# Reading a nanobody interface on a glutaredoxin domain

The starting design is a nanobody (VHH) that sets its three binding loops, CDR1 to CDR3, against a glutaredoxin domain-containing protein from Blepharisma stoltei. Every structure and binding effect here is predicted by computation, with no experimental measurement behind it.

Target sequence: MGAYCCSSQEPTRDDFSIENEVKDSNVVVFSKPGCTDSLRAKTLLYSIDALPKVIEVNKRTYYLKEKLKLETKQESFPYVFIAGKFIGGYEELQNQINKGTIQKMLKDENNKQTQ

Starting binder: QVQLQESGGGLVQPGGSLRLSCAASGLISSIYAMGWFRQAPGKEREFVAMIRLRGGRTDYADSVKGRFTISRDNGKNTVYLQMDSLKPEDTAVYYCAAESIFEPPGLGAEYFDSWGQGTQVTVSS

The two are predicted to dock like this:
């Protein structure tokens, strides 16, 4: 098995908090197995050296999808968070990367830590 | 759900100062940023200032830069708006607002999903 995804995690139901995860990590992607746009989003983030924390959502953790849909109003995976803020899915991520917004948000986070 | 409670409004002479407070309660772990908007009679609600709870970065409307300072307390979910050098055009109802981690980023009122009841600030000679 030559799987490439060193930051994937399967959330536990009792301890998992979307809010804490997105606050504690600069780049978080909620992904669905077999989802093309989830893979594209991860690949796009790697291309700008923004290594994502990937949270895989499956049948056991489907309640996460229901909460994400309710809170963000977005129907489809992936759900991308940068610097604690919801960006959208693959298309929204691509648009914001093209504008340099994602890179700026991440740079601002690094500067805050050094200052 | 997040609840916001403002305080500190009042009547002040031009050149004076006021400090507004906003306390957040409820599902505070979902809050990305807190800030202030204001609305004068007959006008649209306009952005005043915002502080991001992650890292403390601030943003200000051009009309208040250098006169207003937004800050937060240690360990509490309370933000303050220090308003110095007040002018008659600052007269408005000031609303505390919170931006959810689940909303798209932005400074317009449409990006804030929780609102306080408002507190009146009147600057009159």
């Amino acid at each position: 098995m030559g799987a490439y995804c060193c930051s994937s995690q399967e959330p536990t139901r009792d301890d998992f908090s979307i809010e804490n995860e997105v606050k504690d990590s600069n780049v978080v992607v909620f992904s669905k197995p077999g989802c093309t746009d989830s893979l594209r989003a991860k690949t796009l983030l790697y291309s700008i050296d923004a290594l994502p924390k990937v949270i895989e959502v499956n049948k056991r953790t489907y309640y996460l999808k229901e909460k994400l849909k309710l809170e963000t109003k977005q129907e489809s995976f992936p759900y991308v968070f940068i610097a604690g803020k919801f960006i959208g899915g693959y298309e929204e991520l691509q648009n914001q990367i093209n504008k340099g917004t994602i890179q700026k948000m991440l740079k601002d986070e690094n500067n805050k830590q050094t200052q | 759900q997040v609840q916001l409670q403002e305080s500190g409004g009042g009547l002040v002479q031009p050149g004076g100062s006021l400090r507004l407070s906003c306390a957040a309660s409820g599902l505070i772990s979902s809050i990305y940023a807190m800030g202030w908007f204001r609305q004068a009679p007959g006008k649209e609600r306009e952005f005043v200032a915002m502080i991001r709870l992650r890292g403390g970065r601030t943003d200000y409307a051009d009309s208040v830069k250098g006169r207003f300072t937004i800050s937060r307390d240690n360990g509490k979910n309370t933000v303050y708006l220090q308003m110095d050098s007040l002018k008659p055009e600052d007269t408005a109802v000031y609303y505390c607002a919170a931006e959810s981690i689940f909303e798209p980023p932005g400074l317009g009122a449409e990006y804030f999903d929780s609102w306080g009841q408002g507190t009146q600030v009147t600057v009159s000679s």

Residues are numbered sequentially along each chain, without an antibody numbering scheme.

The binder's CDR3 runs beside a target strand, forming backbone hydrogen bonds with Lys85 and Phe86, while binder Phe102 rests among target Ile18, Glu19, Glu71, Thr72 and Phe81. In CDR2, Arg54 and Arg57 reach toward the target helix bearing Asp108 and Glu109. In CDR1, Ser29 meets target Glu19, and Tyr32 lies against target Gly84 and Lys85.

Each variant is compared with the baseline, the best design so far. All substitutions are in the binder.

## 1. Positions 54 and 55

Suppose CDR2 has isoleucine in place of Arg54 and glutamine in place of Gly55. What happens to binding?

Result: Probably little changes, and the baseline stays.

Arg54 forms a salt bridge with target Glu109 and hydrogen bonds to Asn26 and the backbone of Val22, Lys23 and Ser25. Isoleucine gives these up, leaning on Lys23 and bonding through its backbone to Lys112. Where Gly55 has no lasting contact, glutamine bonds to the target's Ala83 backbone and Lys112 and touches Glu109. Gains may offset losses.

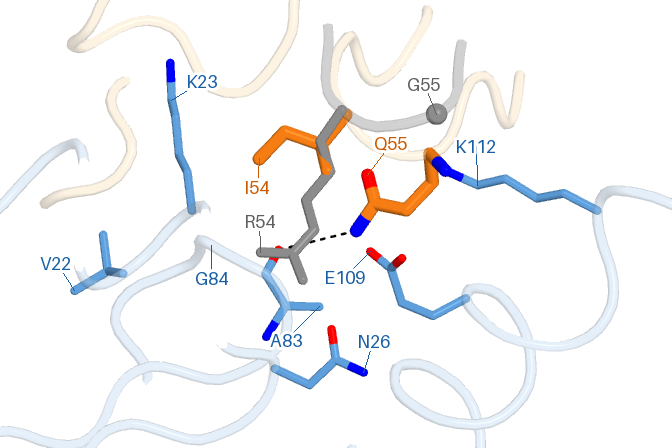
Isoleucine in place of Arg54 and glutamine in place of Gly55 near target Lys23, Ala83, Glu109 and Lys112, with old side chains gray, new ones orange and target residues blue. Each close-up shows one of several predicted models, with close polar atoms joined by dashes; the text goes by what most predictions agree on, which may be fewer bonds.

## 2. Positions 27 and 32

If CDR1 carries phenylalanine in place of Leu27 and threonine in place of Tyr32, does binding get stronger?

Result: No, it is predicted to weaken, so neither substitution is kept.

Leu27 only grazes target Glu19, whereas Tyr32 covers Gly84 and Lys85. The variant has no reliable modelled position on the target. Threonine may be too short to replace the ring, but the two substitutions cannot be judged separately.

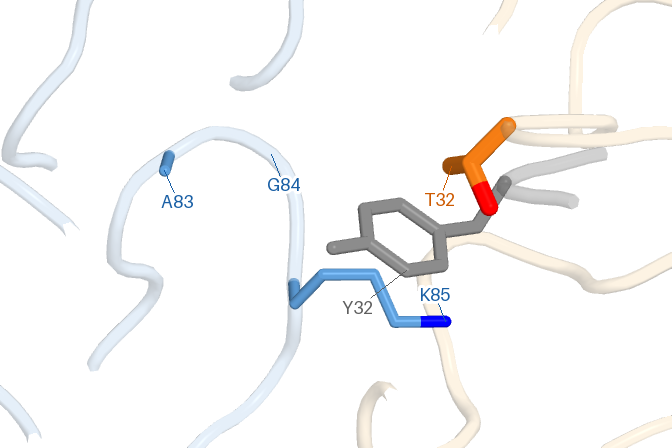
Threonine in place of Tyr32, beside target Ala83, Gly84 and Lys85.

## 3. Position 99

Does binding rise with glutamine in place of Glu99 in CDR3?

Result: No, predicted binding falls, and Glu99 stays.

Glu99 lies against target Lys85 and forms a salt bridge with it. Glutamine has nearly the same shape but no charge, which suggests that the charge matters. The variant's placement is too uncertain to show new contacts.

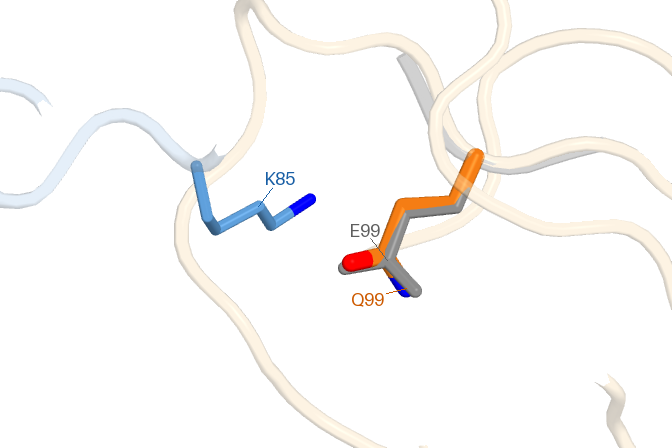
Glutamine in place of Glu99 near target Lys85, overlaid on the baseline pose.

## 4. Position 32

Is leucine in place of Tyr32 expected to increase affinity?

Result: No, a decrease is expected, and the tyrosine remains.

No dependable pose emerges, and this time the substitution stands alone. Target Gly84 has no side chain, so a flat ring can lie close to its backbone and along Lys85. Branched leucine probably fits that surface less well, despite being hydrophobic.

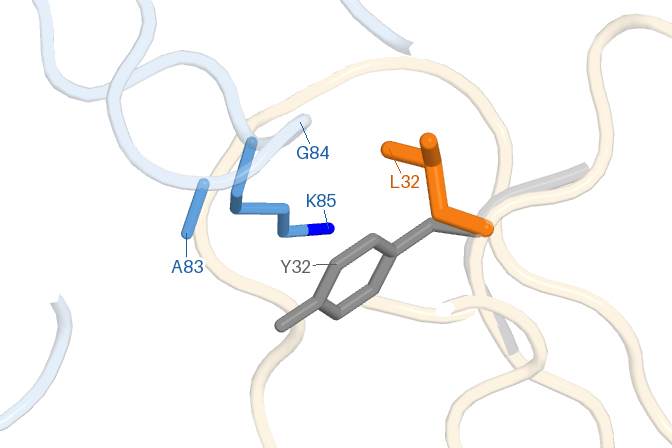
Leucine in place of Tyr32 near target Gly84 and Lys85, overlaid on the baseline pose.

## 5. Positions 104 and 105

In which direction does tyrosine in place of both Pro104 and Pro105 push binding?

Result: Downward, in the prediction, so the baseline holds.

In CDR3, Pro104 brushes target Lys85 and Phe86, and Pro105 sits against Lys85. The variant cannot be placed with confidence. Prolines restrict a loop's shape, so exchanging both for bulky rings might loosen CDR3 or crowd the target strand.

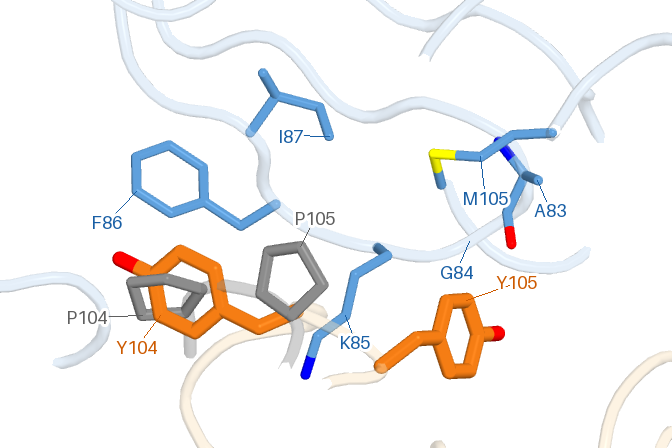
Tyrosine in place of Pro104 and Pro105 near target Lys85, Phe86 and Ile87, overlaid on the baseline pose.

## 6. Positions 29 and 103

What follows from alanine in place of Ser29 and glycine in place of Glu103?

Result: Predicted binding becomes much stronger, and this variant becomes the baseline.

Ala29 touches target Glu19 as serine does, and Gly103 preserves the backbone hydrogen bond to Lys85. Neighbouring Pro104 gains its own backbone bond to that lysine. Glycine's flexibility may let CDR3 settle against the strand, although neither substitution can be credited alone.

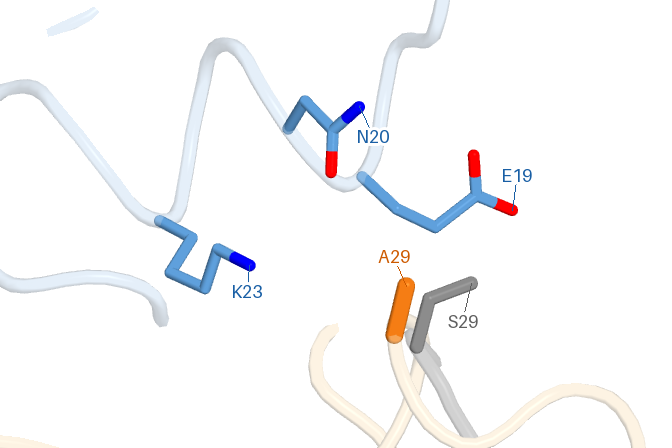
Alanine in place of Ser29, beside target Glu19, Asn20 and Lys23.

## 7. Positions 54 and 101

Suppose the binder has lysine in place of Arg54 and phenylalanine in place of Ile101. What happens to binding?

Result: It probably weakens greatly, and both substitutions are dropped.

The model finds no convincing pose. Lysine retains the positive charge but cannot spread hydrogen bonds as arginine does. In CDR3, Ile101 touches target Glu19 and pairs backbone to backbone with Phe86, where a ring could be awkward. Either change might be responsible.

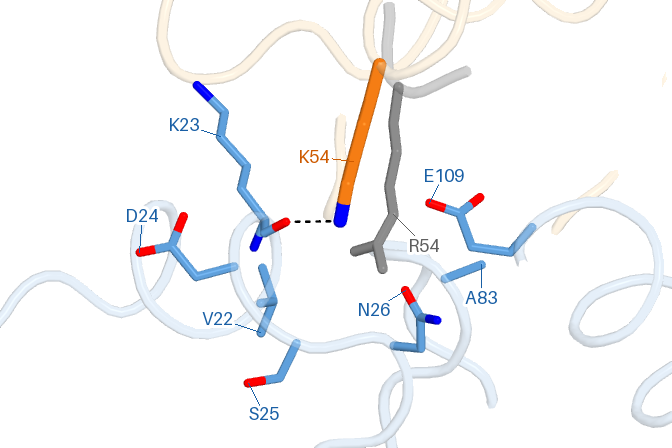
Lysine in place of Arg54, near target Val22, Lys23, Ser25, Asn26 and Glu109.

## 8. Position 54

If the binder carries tryptophan in place of Arg54, does binding get stronger?

Result: No, modelled binding weakens instead, and Arg54 is retained.

Tryptophan lies against target Val22, Lys23, Ala83 and Gly84, but arginine's hydrogen bonds and its salt bridge to Glu109 disappear. Bulk apparently does not repay that loss. The tolerated isoleucine of variant 1 comes with Gln55, which may supply compensation missing here.

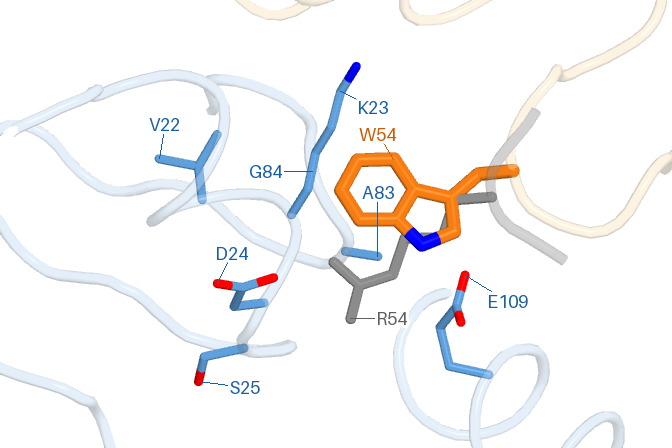
Tryptophan in place of Arg54, near target Val22, Lys23, Ala83 and Gly84.

## 9. Position 99

Does binding rise with arginine in place of Glu99?

Result: No, it is predicted to fall sharply, so the baseline is unchanged.

Arginine puts a positive charge where glutamate pairs with target Lys85, and the complex no longer has a trustworthy pose. Repulsion is the likely reason, consistent with the milder penalty for neutral glutamine in variant 3.

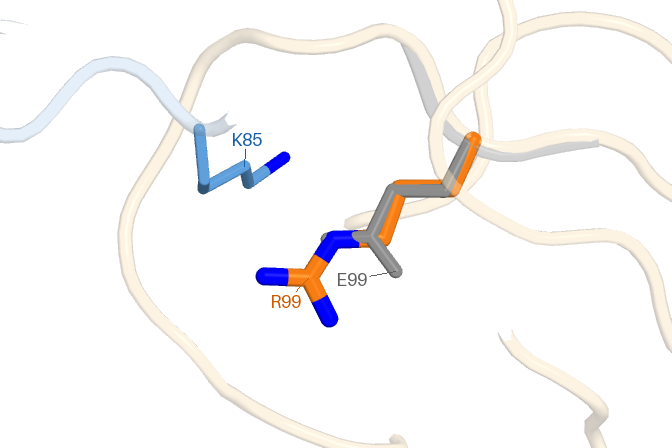
Arginine in place of Glu99 near target Lys85, overlaid on the baseline pose.

## 10. Positions 57 and 105

Are threonine in place of Arg57 and leucine in place of Pro105 expected to increase affinity?

Result: Yes, an increase is expected, and both join the baseline.

Arg57 forms a salt bridge with target Asp108 but also sits near the like-charged Lys104. Threonine gives up attraction and repulsion together while still touching Asp108. Leu105 rests on target Lys85, as proline does. Relieved repulsion or a snugger hydrophobic fit could explain the gain.

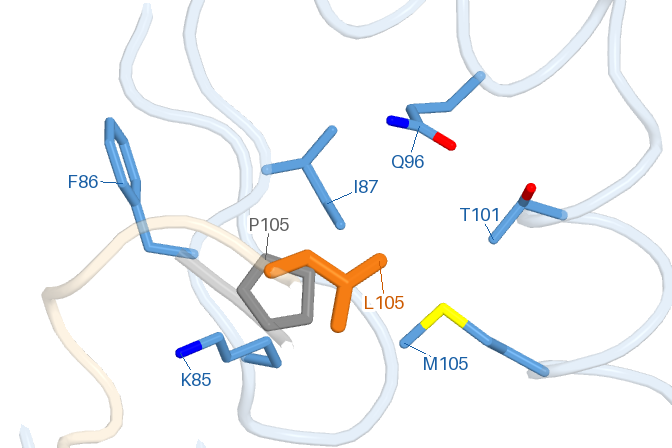
Leucine in place of Pro105, near target Lys85, Ile87, Thr101 and Met105.

## 11. Positions 32 and 55

In which direction do glutamine in place of Tyr32 and tryptophan in place of Gly55 push binding?

Result: Steeply downward, by prediction, and neither is carried forward.

The variant's position on the target is unresolved. It loses the ring over target Gly84 and Lys85 and adds a large one where glycine just reaches Glu109 and Lys112. The tyrosine's loss is already suspect, so tryptophan's share is unclear.

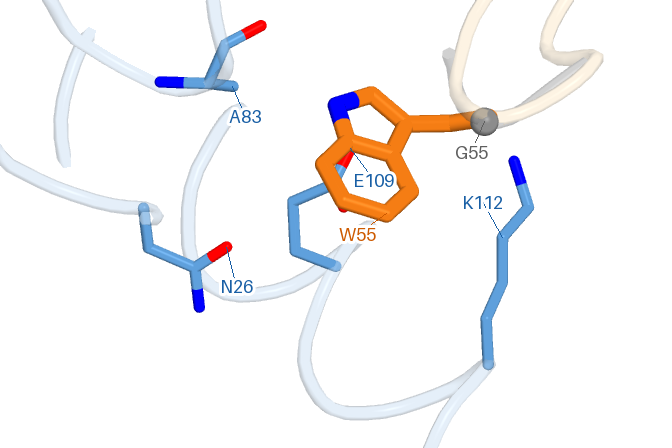
Tryptophan in place of Gly55 near target Glu109 and Lys112, overlaid on the baseline pose.

## 12. Positions 99 and 102

What consequence do glutamine in place of Glu99 and methionine in place of Phe102 have?

Result: Computed binding becomes much weaker, and the baseline stands.

The salt bridge to target Lys85 becomes a hydrogen bond. Methionine still meets target Ile18, Glu19, Glu71 and Phe81 but misses Thr72, and binder Ala29 loses Glu19. Gln99 is unfavorable alone, and a flexible chain filling the ring's site less fully may add to the cost.

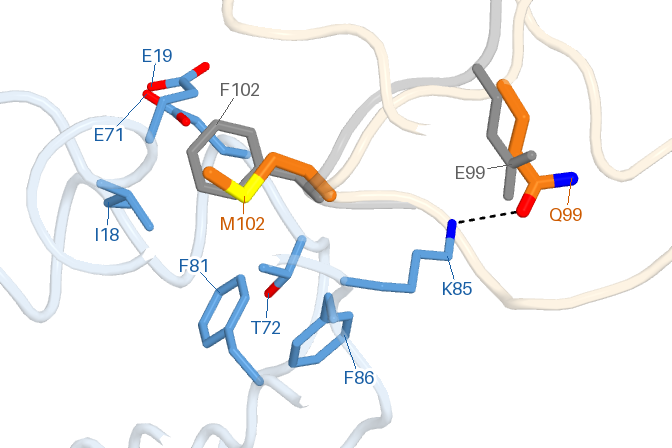
Glutamine in place of Glu99 and methionine in place of Phe102, with target Lys85, Ile18, Thr72 and Phe81.

## 13. Positions 55 and 101

Suppose the binder has glutamine in place of Gly55 and phenylalanine in place of Ile101. What happens to binding?

Result: It likely weakens a great deal, and the variant is set aside.

Gln55 touches target Asp108 and Glu109. Phe101 keeps the backbone bond to Phe86 but trades Glu19 for Lys23 and Gly84. Binder Arg54 now leans on Lys23 and loses its bonds to Val22 and Ser25, while Ala29 leaves Glu19. The ring, also present in variant 7, may displace its neighbours, though it is never tested alone.

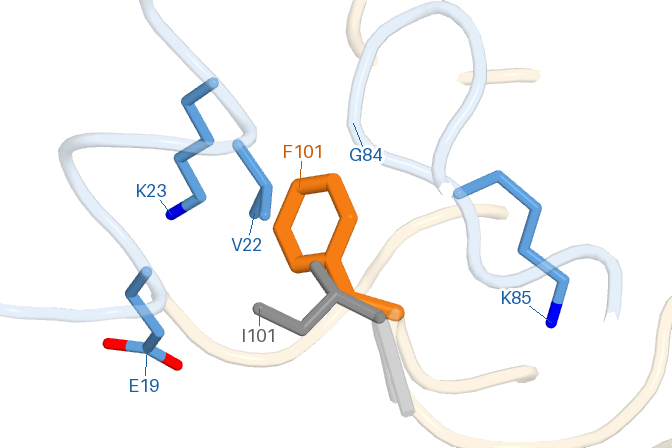
Phenylalanine in place of Ile101, near target Glu19, Lys23 and Gly84.

## 14. Positions 32 and 56

If the binder carries arginine in place of Tyr32 and histidine in place of Gly56, does binding get stronger?

Result: No, it is predicted to weaken markedly, so both are discarded.

No settled pose is available to inspect. Arginine would replace the ring with a positive charge beside target Lys85, plausibly a poor match. Gly56 in CDR2 only skims target Lys112, and histidine's effect there is unknown.

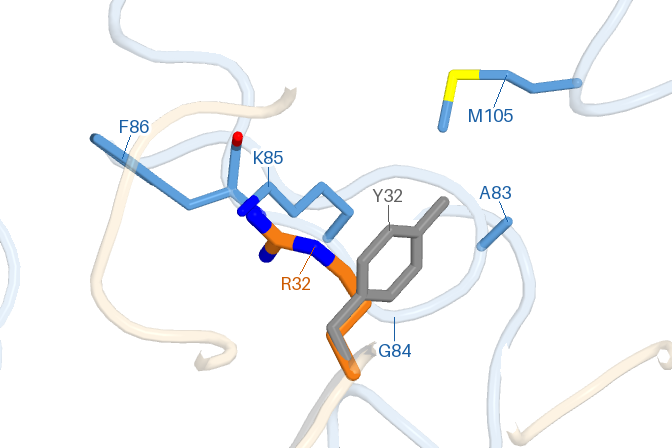
Arginine in place of Tyr32 near target Gly84 and Lys85, overlaid on the baseline pose.

## 15. Positions 32 and 103

Does binding rise with arginine in place of Tyr32 and serine in place of Gly103?

Result: No, modelled binding falls a long way, leaving the baseline as it is.

The pose is again uncertain. Serine could restrict the backbone that bonds to target Lys85, but Arg32 is shared with the previous variant and is the likelier cause.

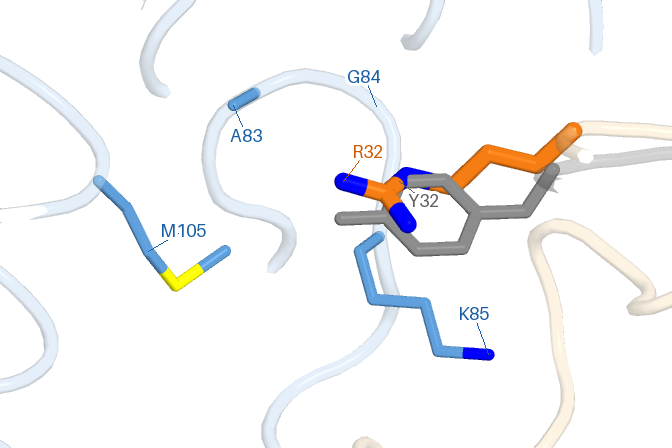
Arginine in place of Tyr32, beside target Ala83, Gly84 and Lys85.

## 16. Position 55

Is asparagine in place of Gly55 expected to increase affinity?

Result: Yes, an increase is expected, and Asn55 enters the baseline.

Where glycine has only glancing contact, asparagine sits against target Glu109 and Lys112 and hydrogen bonds to Glu109. Its short polar side chain seems well matched to this charged helix surface. The larger residues tried here come with other substitutions, so they establish no size limit.

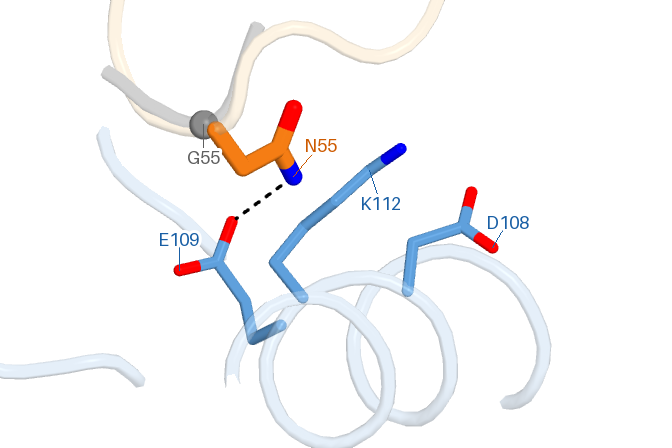
Asparagine in place of Gly55, beside target Asp108, Glu109 and Lys112.

## The resulting design

Variant 16 is the best overall, with a confidently modelled interface and far stronger predicted binding than the start. It carries Ala29, Asn55, Thr57, Gly103 and Leu105.

Final binder: QVQLQESGGGLVQPGGSLRLSCAASGLIASIYAMGWFRQAPGKEREFVAMIRLRNGTTDYADSVKGRFTISRDNGKNTVYLQMDSLKPEDTAVYYCAAESIFGPLGLGAEYFDSWGQGTQVTVSS

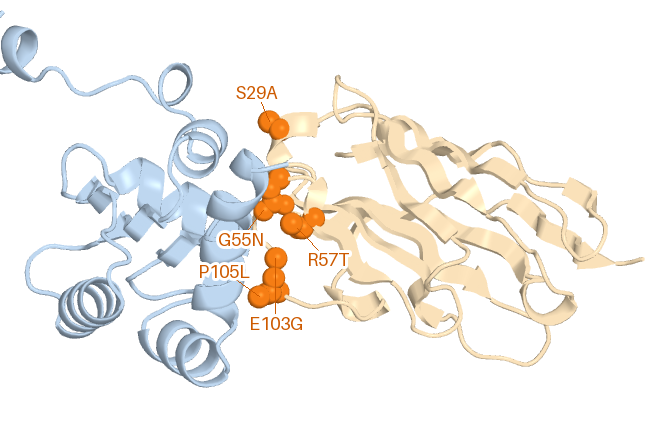
The final complex, with the target pale blue, the binder pale orange and the side chains that differ from the start as orange spheres.

## What this target wants

The predictions favor a binder built around target Lys85: a negative charge at binder position 99, a tyrosine ring at 32, and a CDR3 backbone that bonds along the strand. They also favor keeping Ile101 and Phe102 near target Glu19, though the evidence there comes from paired substitutions.

In CDR2, they favor arginine at 54 for its polar network and asparagine at 55 to engage target Glu109. Ala29 with Gly103, and Thr57 with Leu105, are supported as pairs.

They disfavor neutralizing or reversing the charge at 99, replacing Tyr32 with the non-aromatic residues tried, and putting tryptophan at 54. Every variant that adds an aromatic ring to CDR3 also has weaker predicted binding.